Scientist: The target is a non-specific serine/threonine protein kinase from Eupercaria, possibly just one domain: MAVFKPENVEDFYEIGEVLGSGHFAQVRKVRERATGTYWAGKFLKIRKNTCSRLGLDRSRLEEEVDILHAIQHPNIITLKDVFESRAEVVLVLEL

The starting binder is a nanobody: QVQLVESGGGLVQAGDSLRVSCAGSGFTLSRYLMGWFRQAPGKEREFVASISIVGSTDYADSVRGRFTISRDNAESMMYLQMNSLKPEDTAVYYCAAERFFLLPILEEDLADYWGQGTQVTVSS

The two are predicted to dock like this:
Amino acid sequence: MAVFKPENVEDFYEIGEVLGSGHFAQVRKVRERATGTYWAGKFLKIRKNTCSRLGLDRSRLEEEVDILHAIQHPNIITLKDVFESRAEVVLVLEL
Amino acid sequence: QVQLVESGGGLVQAGDSLRVSCAGSGFTLSRYLMGWFRQAPGKEREFVASISIVGSTDYADSVRGRFTISRDNAESMMYLQMNSLKPEDTAVYYCAAERFFLLPILEEDLADYWGQGTQVTVSS
């Protein structure tokens, strides 16, 4: 089971240029402070309840993250980190 | 250079089935959230179906239970099996790919690559 970290993503990653934006997500280039390595940070709006049309279902996201962590395959994109705040999840992904 | 090319469109009668295909080149398909959009004459392009990098699927309500999305990563192909076709399914069908999305919900504005589209026409 993957751990959604409650820490502030900005404490570990320098947030850089926007690579794309949608209704539920923004993708930015981020630099890991500890290593200088660049990643993609996907900032996702999370729905607070099932009646809202804003944001993504938190439980669906958790299922996808768990599946990705259970699969170890050279052709599957790396999920480096997952951070969660009240209404936002940040996925740190291979660039 | 990443390219997506649709094929398999055509004219069919209501109730028929049709499979459209999306061939990918210049990339490893398994690294992308893939999906289909469609655009009927005079309408906005709308989401049809998507399949995540882990194989999870999502469908528009109008096609759920009738359409099935699938992918063959070894052949760099994505498919949309369309059953029980209706005249309102008439549209140009586009395949699309997004690099940085885990969930099976493909946002039009975040899609990085698009195909040229294939016409599907369903006569009554």

How does it sit?

Colleague: With each chain numbered sequentially, the binder's CDR3 reaches from the target's G20–A25 stretch across strand residues V27, A40 and K42 to the helix carrying R60 and E64. CDR2 meets that helix too, while CDR1 lies by target N75 and E94. All structures and binding outcomes here are computed rather than measured.

Scientist: Binder P104 rests against target R60, and I105 against target L56. How does P104L/I105V look for binding?

Colleague: Unremarkable, with predicted binding about unchanged. Both contacts survive, while leucine adds target E64 and valine adds F24. The extra contact brings no evident gain, so the starting design remains the baseline.

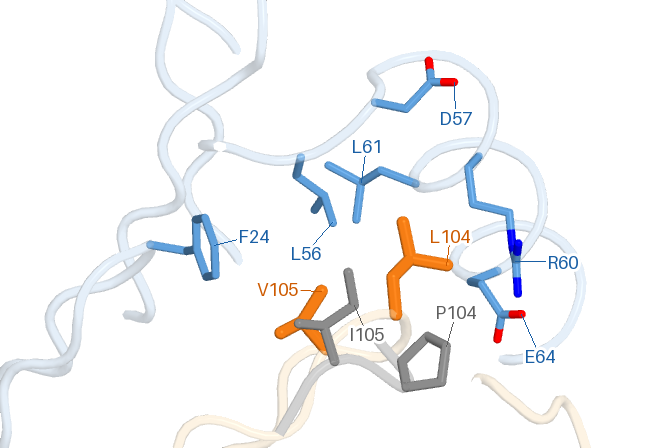
P104L/I105V, with old side chains in gray, new ones in orange, and target residues including F24, L56, R60 and E64 in blue. The close-ups each come from a single predicted structure, whose polar contacts are dashed; some don't hold up in repeat predictions, and the text doesn't count them.

Scientist: Characterise the binding outcome of P104H, replacing only the proline beside target R60.

Colleague: Essentially unchanged binding is predicted. Histidine hydrogen-bonds to R60, but binder S56 loses its bond to target E64, and binder L102 trades target V65 and L68 for L44. These shifts may cancel, and proline stays.

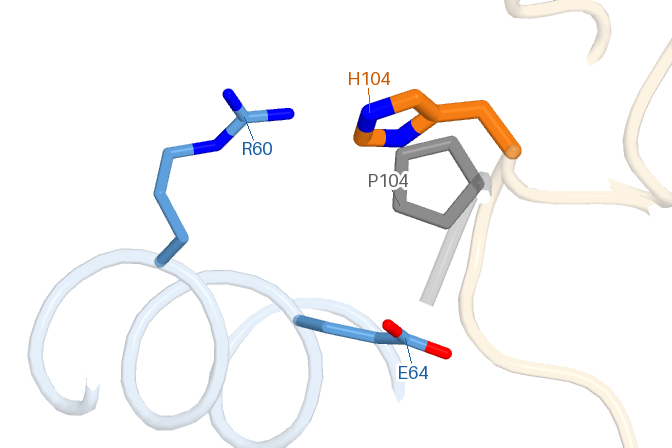
P104H with target R60 and E64.

Scientist: Binder E107 lies along target G22, H23 and F24, hydrogen-bonding to the backbone of H23, F24 and A25. Does E107N make this binder stickier?

Colleague: No, less sticky in the prediction, and the variant finds no reliable placement. Backbone NH groups can cradle a carboxylate, and asparagine probably lacks the reach and charge to take its place. Glutamate stays.

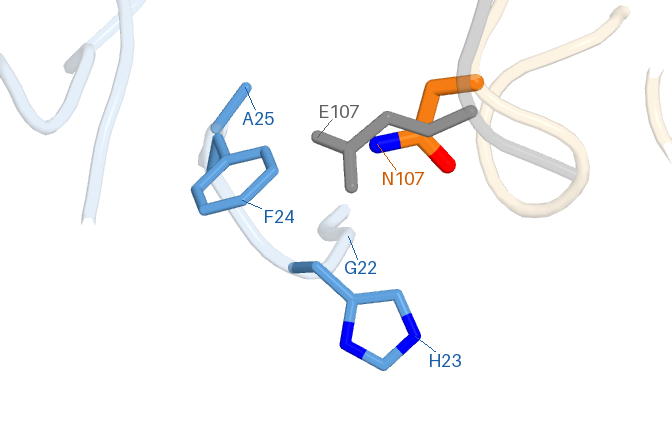
E107N with target G22, H23, F24 and A25.

Scientist: Binder F101, in CDR3, has no consistent contact with the target. How does F101P look?

Colleague: Very promising: predicted binding improves greatly. Proline sits against target I77, although binder L102 loses V65. That small contact seems insufficient to explain the gain, so proline may also hold the loop in a favorable shape. This variant becomes the baseline.

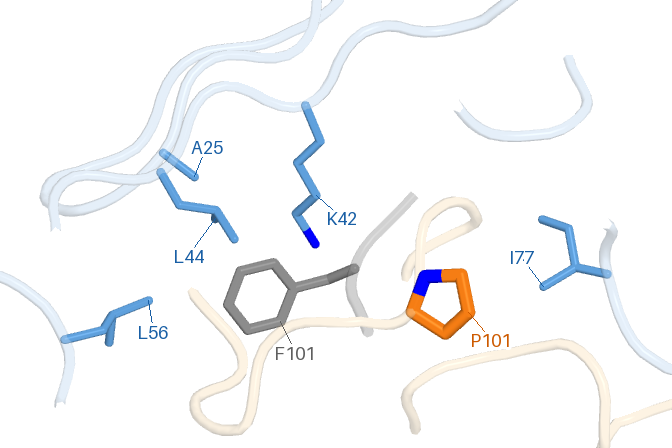
F101P with target A25, K42, L44, L56 and I77.

Scientist: Binder L110 covers target G20, S21, G22 and A25. Characterise the outcome of L110W.

Colleague: Severely impaired binding is predicted, with no trustworthy arrangement of the complex. These small target residues offer a surface close to the backbone, which may leave little room for tryptophan's rigid rings. The baseline keeps leucine.

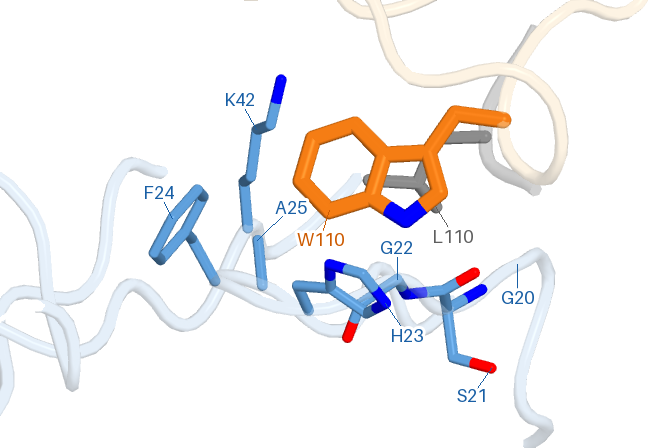
L110W with the target's G20–A25 stretch and K42.

Scientist: Does I105P, at the binder residue touching target L56, make it stickier?

Colleague: No, about equally sticky as modelled. Proline only grazes L56, which suggests that this contact contributes little. The baseline stands.

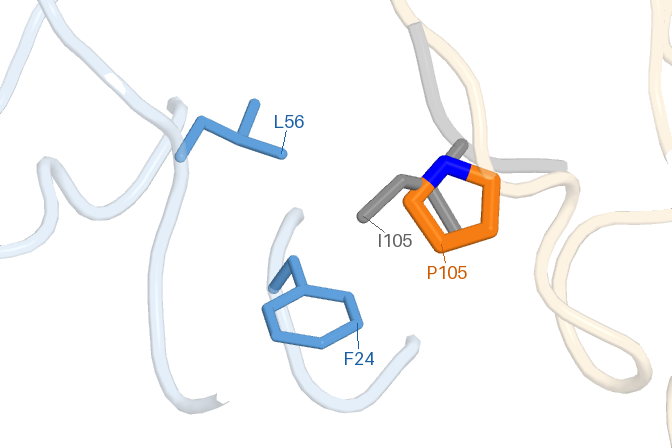
I105P with target F24 and L56.

Scientist: How does L110V look, at the binder leucine spanning target G20, S21, G22 and A25?

Colleague: Poor; predicted binding deteriorates. Valine retains only S21. It seems too short to cover the patch, whereas tryptophan seems too bulky, so leucine stays.

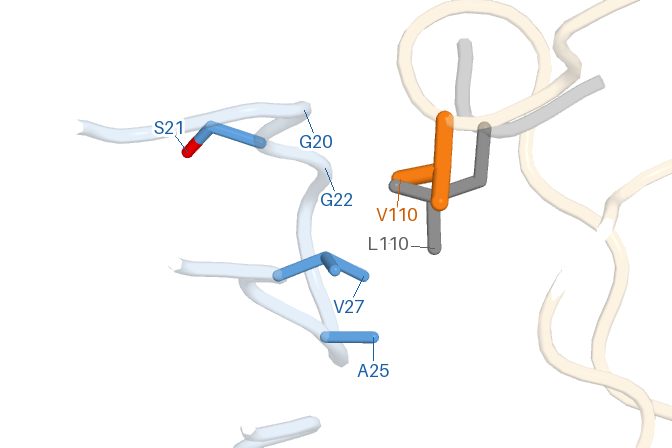
L110V with target G20, S21, G22, A25 and V27.

Scientist: In the baseline, binder L102 nestles among target L68, L79 and L91. Characterise the outcome of L102Y.

Colleague: Predicted binding is much the same. Tyrosine keeps only L91, while binder L103 picks up target R60. Those leucine-to-leucine contacts may be worth less than their hydrophobic match suggests. The substitution is not carried forward.

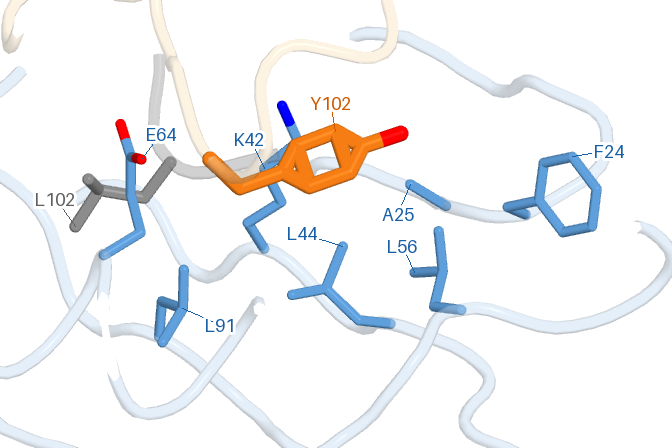
L102Y with target residues including K42, L44, E64 and L91.

Scientist: Binder R31 lies against target N75, hydrogen-bonds to its backbone and forms a salt bridge with E94. Binder I105 touches target L56. Does R31W/I105V make it stickier?

Colleague: No, it is predicted to be less sticky. Tryptophan preserves the N75 interactions and adds I76, but cannot form the salt bridge. Valine keeps L56, and binder V54 loses target L68. Given the earlier tolerance at 105, the lost charge pair is the likelier cause, though it is not isolated. Neither substitution is kept.

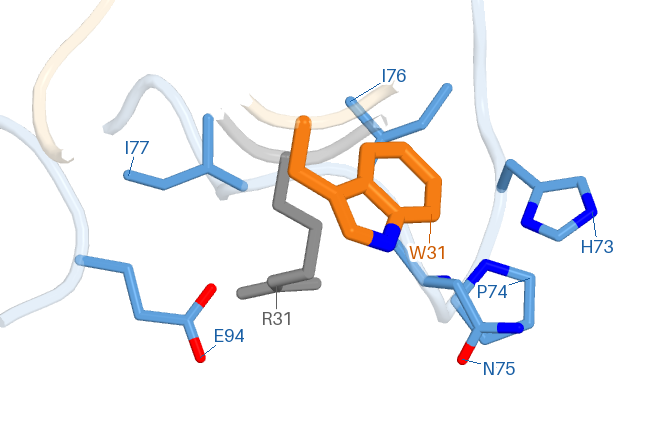
R31W with target residues including P74, N75, I76 and E94.

Scientist: How does E107F look, replacing the binder glutamate bonded to the backbone of target H23, F24 and A25?

Colleague: Very poor; predicted binding falls sharply, and the binder's position becomes uncertain. A phenyl ring cannot replace those hydrogen bonds. Together with asparagine, this suggests that the site needs a well-placed carboxylate, and E107 remains.

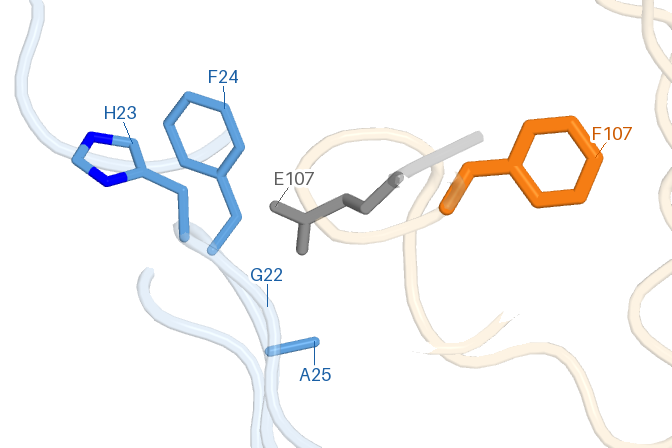
E107F, laid onto the earlier design's pose, with target G22, H23, F24 and A25.

Scientist: Binder V54, in CDR2, meets target E64, I67 and L68. Characterise the outcome of V54L.

Colleague: Binding is predicted to hold steady. Leucine keeps E64 and I67 but loses L68. New hydrogen bonds from binder R31 to the target's P74 backbone and binder S56 to target R60 bring no clear net gain. Either aliphatic side chain seems adequate, and the baseline stands.

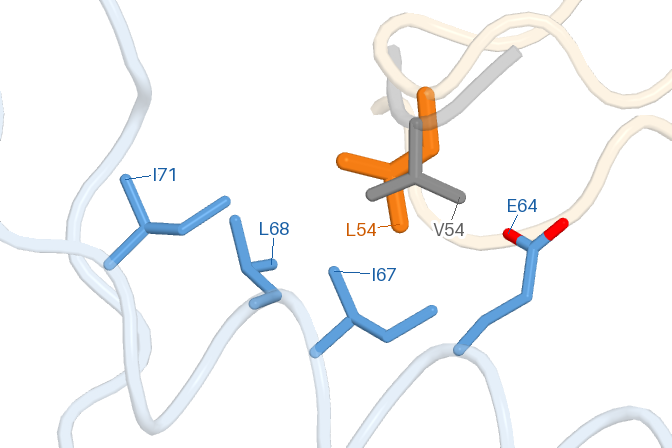
V54L with target E64, I67, L68 and I71.

Scientist: Does L102G, removing the binder side chain among target L68, L79 and L91, make it stickier?

Colleague: Yes, stickier in the prediction. Glycine merely brushes target K42, E64 and L91, but binder S30 gains a hydrogen bond to the target's N75 backbone, and binder L103 reaches R60. Shedding bulk or freeing the backbone may let the binder settle better, which tyrosine would not offer. The baseline now carries F101P/L102G.

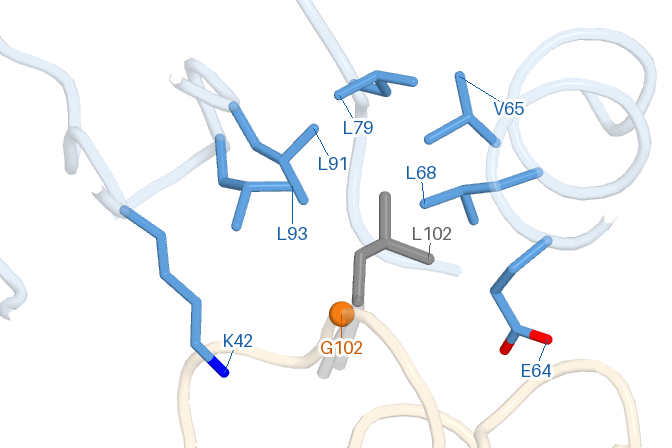
L102G with target residues including K42, E64, L68, L79 and L91.

Scientist: Binder S52 hydrogen-bonds to target E64. Binder F100 contacts target L19, V27, A40 and L95, and its backbone bonds to K42. How does S52H/F100M look?

Colleague: Very poor; predicted binding deteriorates greatly. Histidine loses the hydrogen bond and hardly reaches E64. Methionine keeps A40, L95 and the backbone bond, but gives up L19 and V27. Binder V54 gains target I71, while binder L103 loses R60. A crowded polar site or a less well filled hydrophobic pocket could be responsible, and both substitutions are dropped.

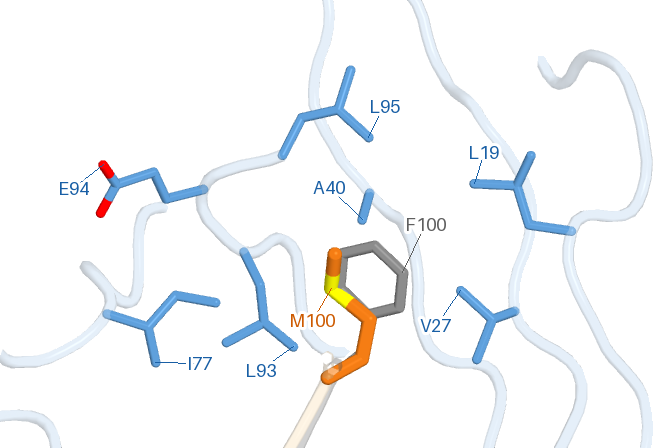
F100M with target residues including L19, V27, A40 and L95.

Scientist: Binder V54 touches target E64, I67 and L68, and binder L103 touches target L56, R60 and L61. Characterise the outcome of V54F/L103T.

Colleague: Improved binding is predicted. Phenylalanine spreads over target I67, L68, I71 and I76, while threonine hydrogen-bonds to K42 and contacts L44 and L56. This comes despite binder I53 losing L68, S56 losing its bond to E64, and I105 losing L56. Wider hydrophobic coverage and a smaller residue near the lysine could both help, but the credit cannot be divided. Both join the baseline.

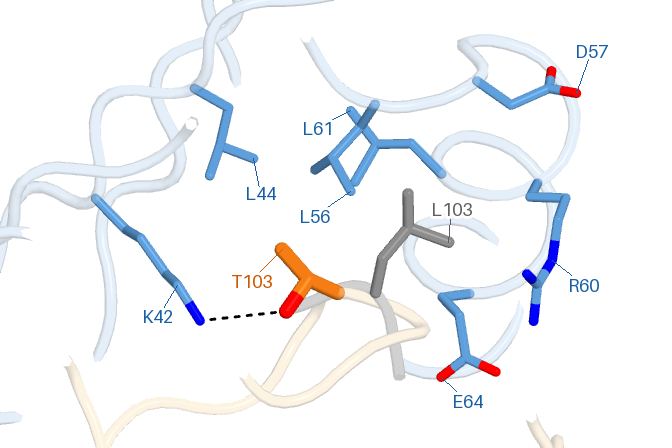
L103T with target residues including K42, L44, L56, R60 and L61.

Scientist: Binder E98 forms a salt bridge with target K42, and binder P104 rests on target R60. Does E98W/P104R make it stickier?

Colleague: No, far less sticky by prediction, with no dependable binding position. Tryptophan removes the lysine's charged partner, while arginine brings positive charge near R60. Position 104 tolerates leucine and histidine, which casts suspicion on E98W, but repulsion could matter too. The baseline is unchanged.

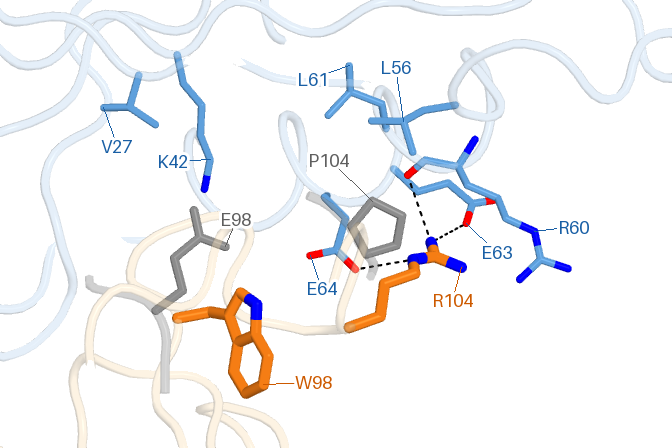
P104R and E98W with target residues including V27, K42, R60 and E64.

Scientist: Binder F54 now covers target I67, L68, I71 and I76. How does F54I look?

Colleague: Unremarkable, with predicted binding about level. Isoleucine touches E64 and I67, while binder I53 regains target L68, perhaps compensating. The aromatic ring appears dispensable here, though the baseline retains it.

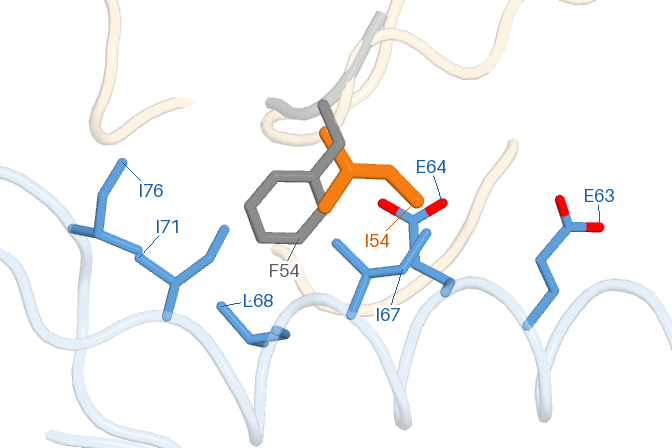
F54I with target residues including E64, I67, L68, I71 and I76.

Scientist: Binder T103 hydrogen-bonds to target K42 and lies against K42, L44 and L56. Characterise the outcome of T103A.

Colleague: Binding is predicted to be about the same. Alanine only skims those residues, along with L61 and E64, and binder P104 gains target L61. The hydrogen bond therefore seems optional, and small size may be what threonine and alanine both offer. Threonine stays.

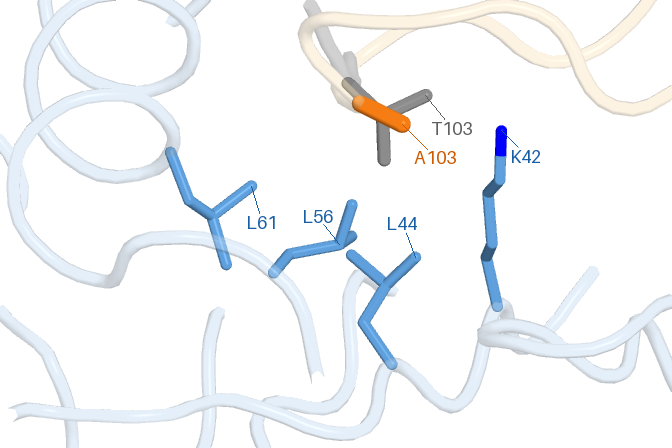
T103A with target K42, L44, L56 and L61.

Scientist: Which design comes out best overall?

Colleague: The one carrying V54F/F101P/L102G/L103T, which is predicted to bind far better than the start, with a confidently modelled interface. Its sequence is: QVQLVESGGGLVQAGDSLRVSCAGSGFTLSRYLMGWFRQAPGKEREFVASISIFGSTDYADSVRGRFTISRDNAESMMYLQMNSLKPEDTAVYYCAAERFPGTPILEEDLADYWGQGTQVTVSS

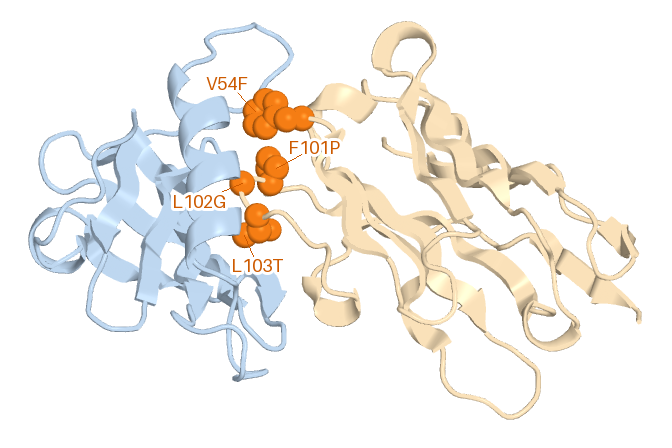
The final complex, with the target in pale blue, the binder in pale orange, and side chains that differ from the start as orange spheres.

Scientist: What does this target want from a binder?

Colleague: The predictions favor glutamate at binder 107 against the target's H23–A25 backbone, and a medium-sized leucine at 110 over the neighboring small residues. They favor proline at 101 and glycine at 102, probably for loop shape and fit.

With less certainty, because the evidence comes from paired substitutions, they favor binder R31 opposite target E94, E98 opposite K42, S52 bonded to E64, and F100 filling the pocket of L19, V27, A40 and L95. A small residue at binder 103 accompanies a hydrophobic one at 54, facing target I67. Positions 104 and 105 appear more forgiving, although arginine at 104 is suspect.

They argue against replacing the carboxylate at 107, swapping leucine 110 for something shorter or much bulkier, and trading salt bridges for aromatic bulk. Extra contacts alone do not reliably improve predicted binding.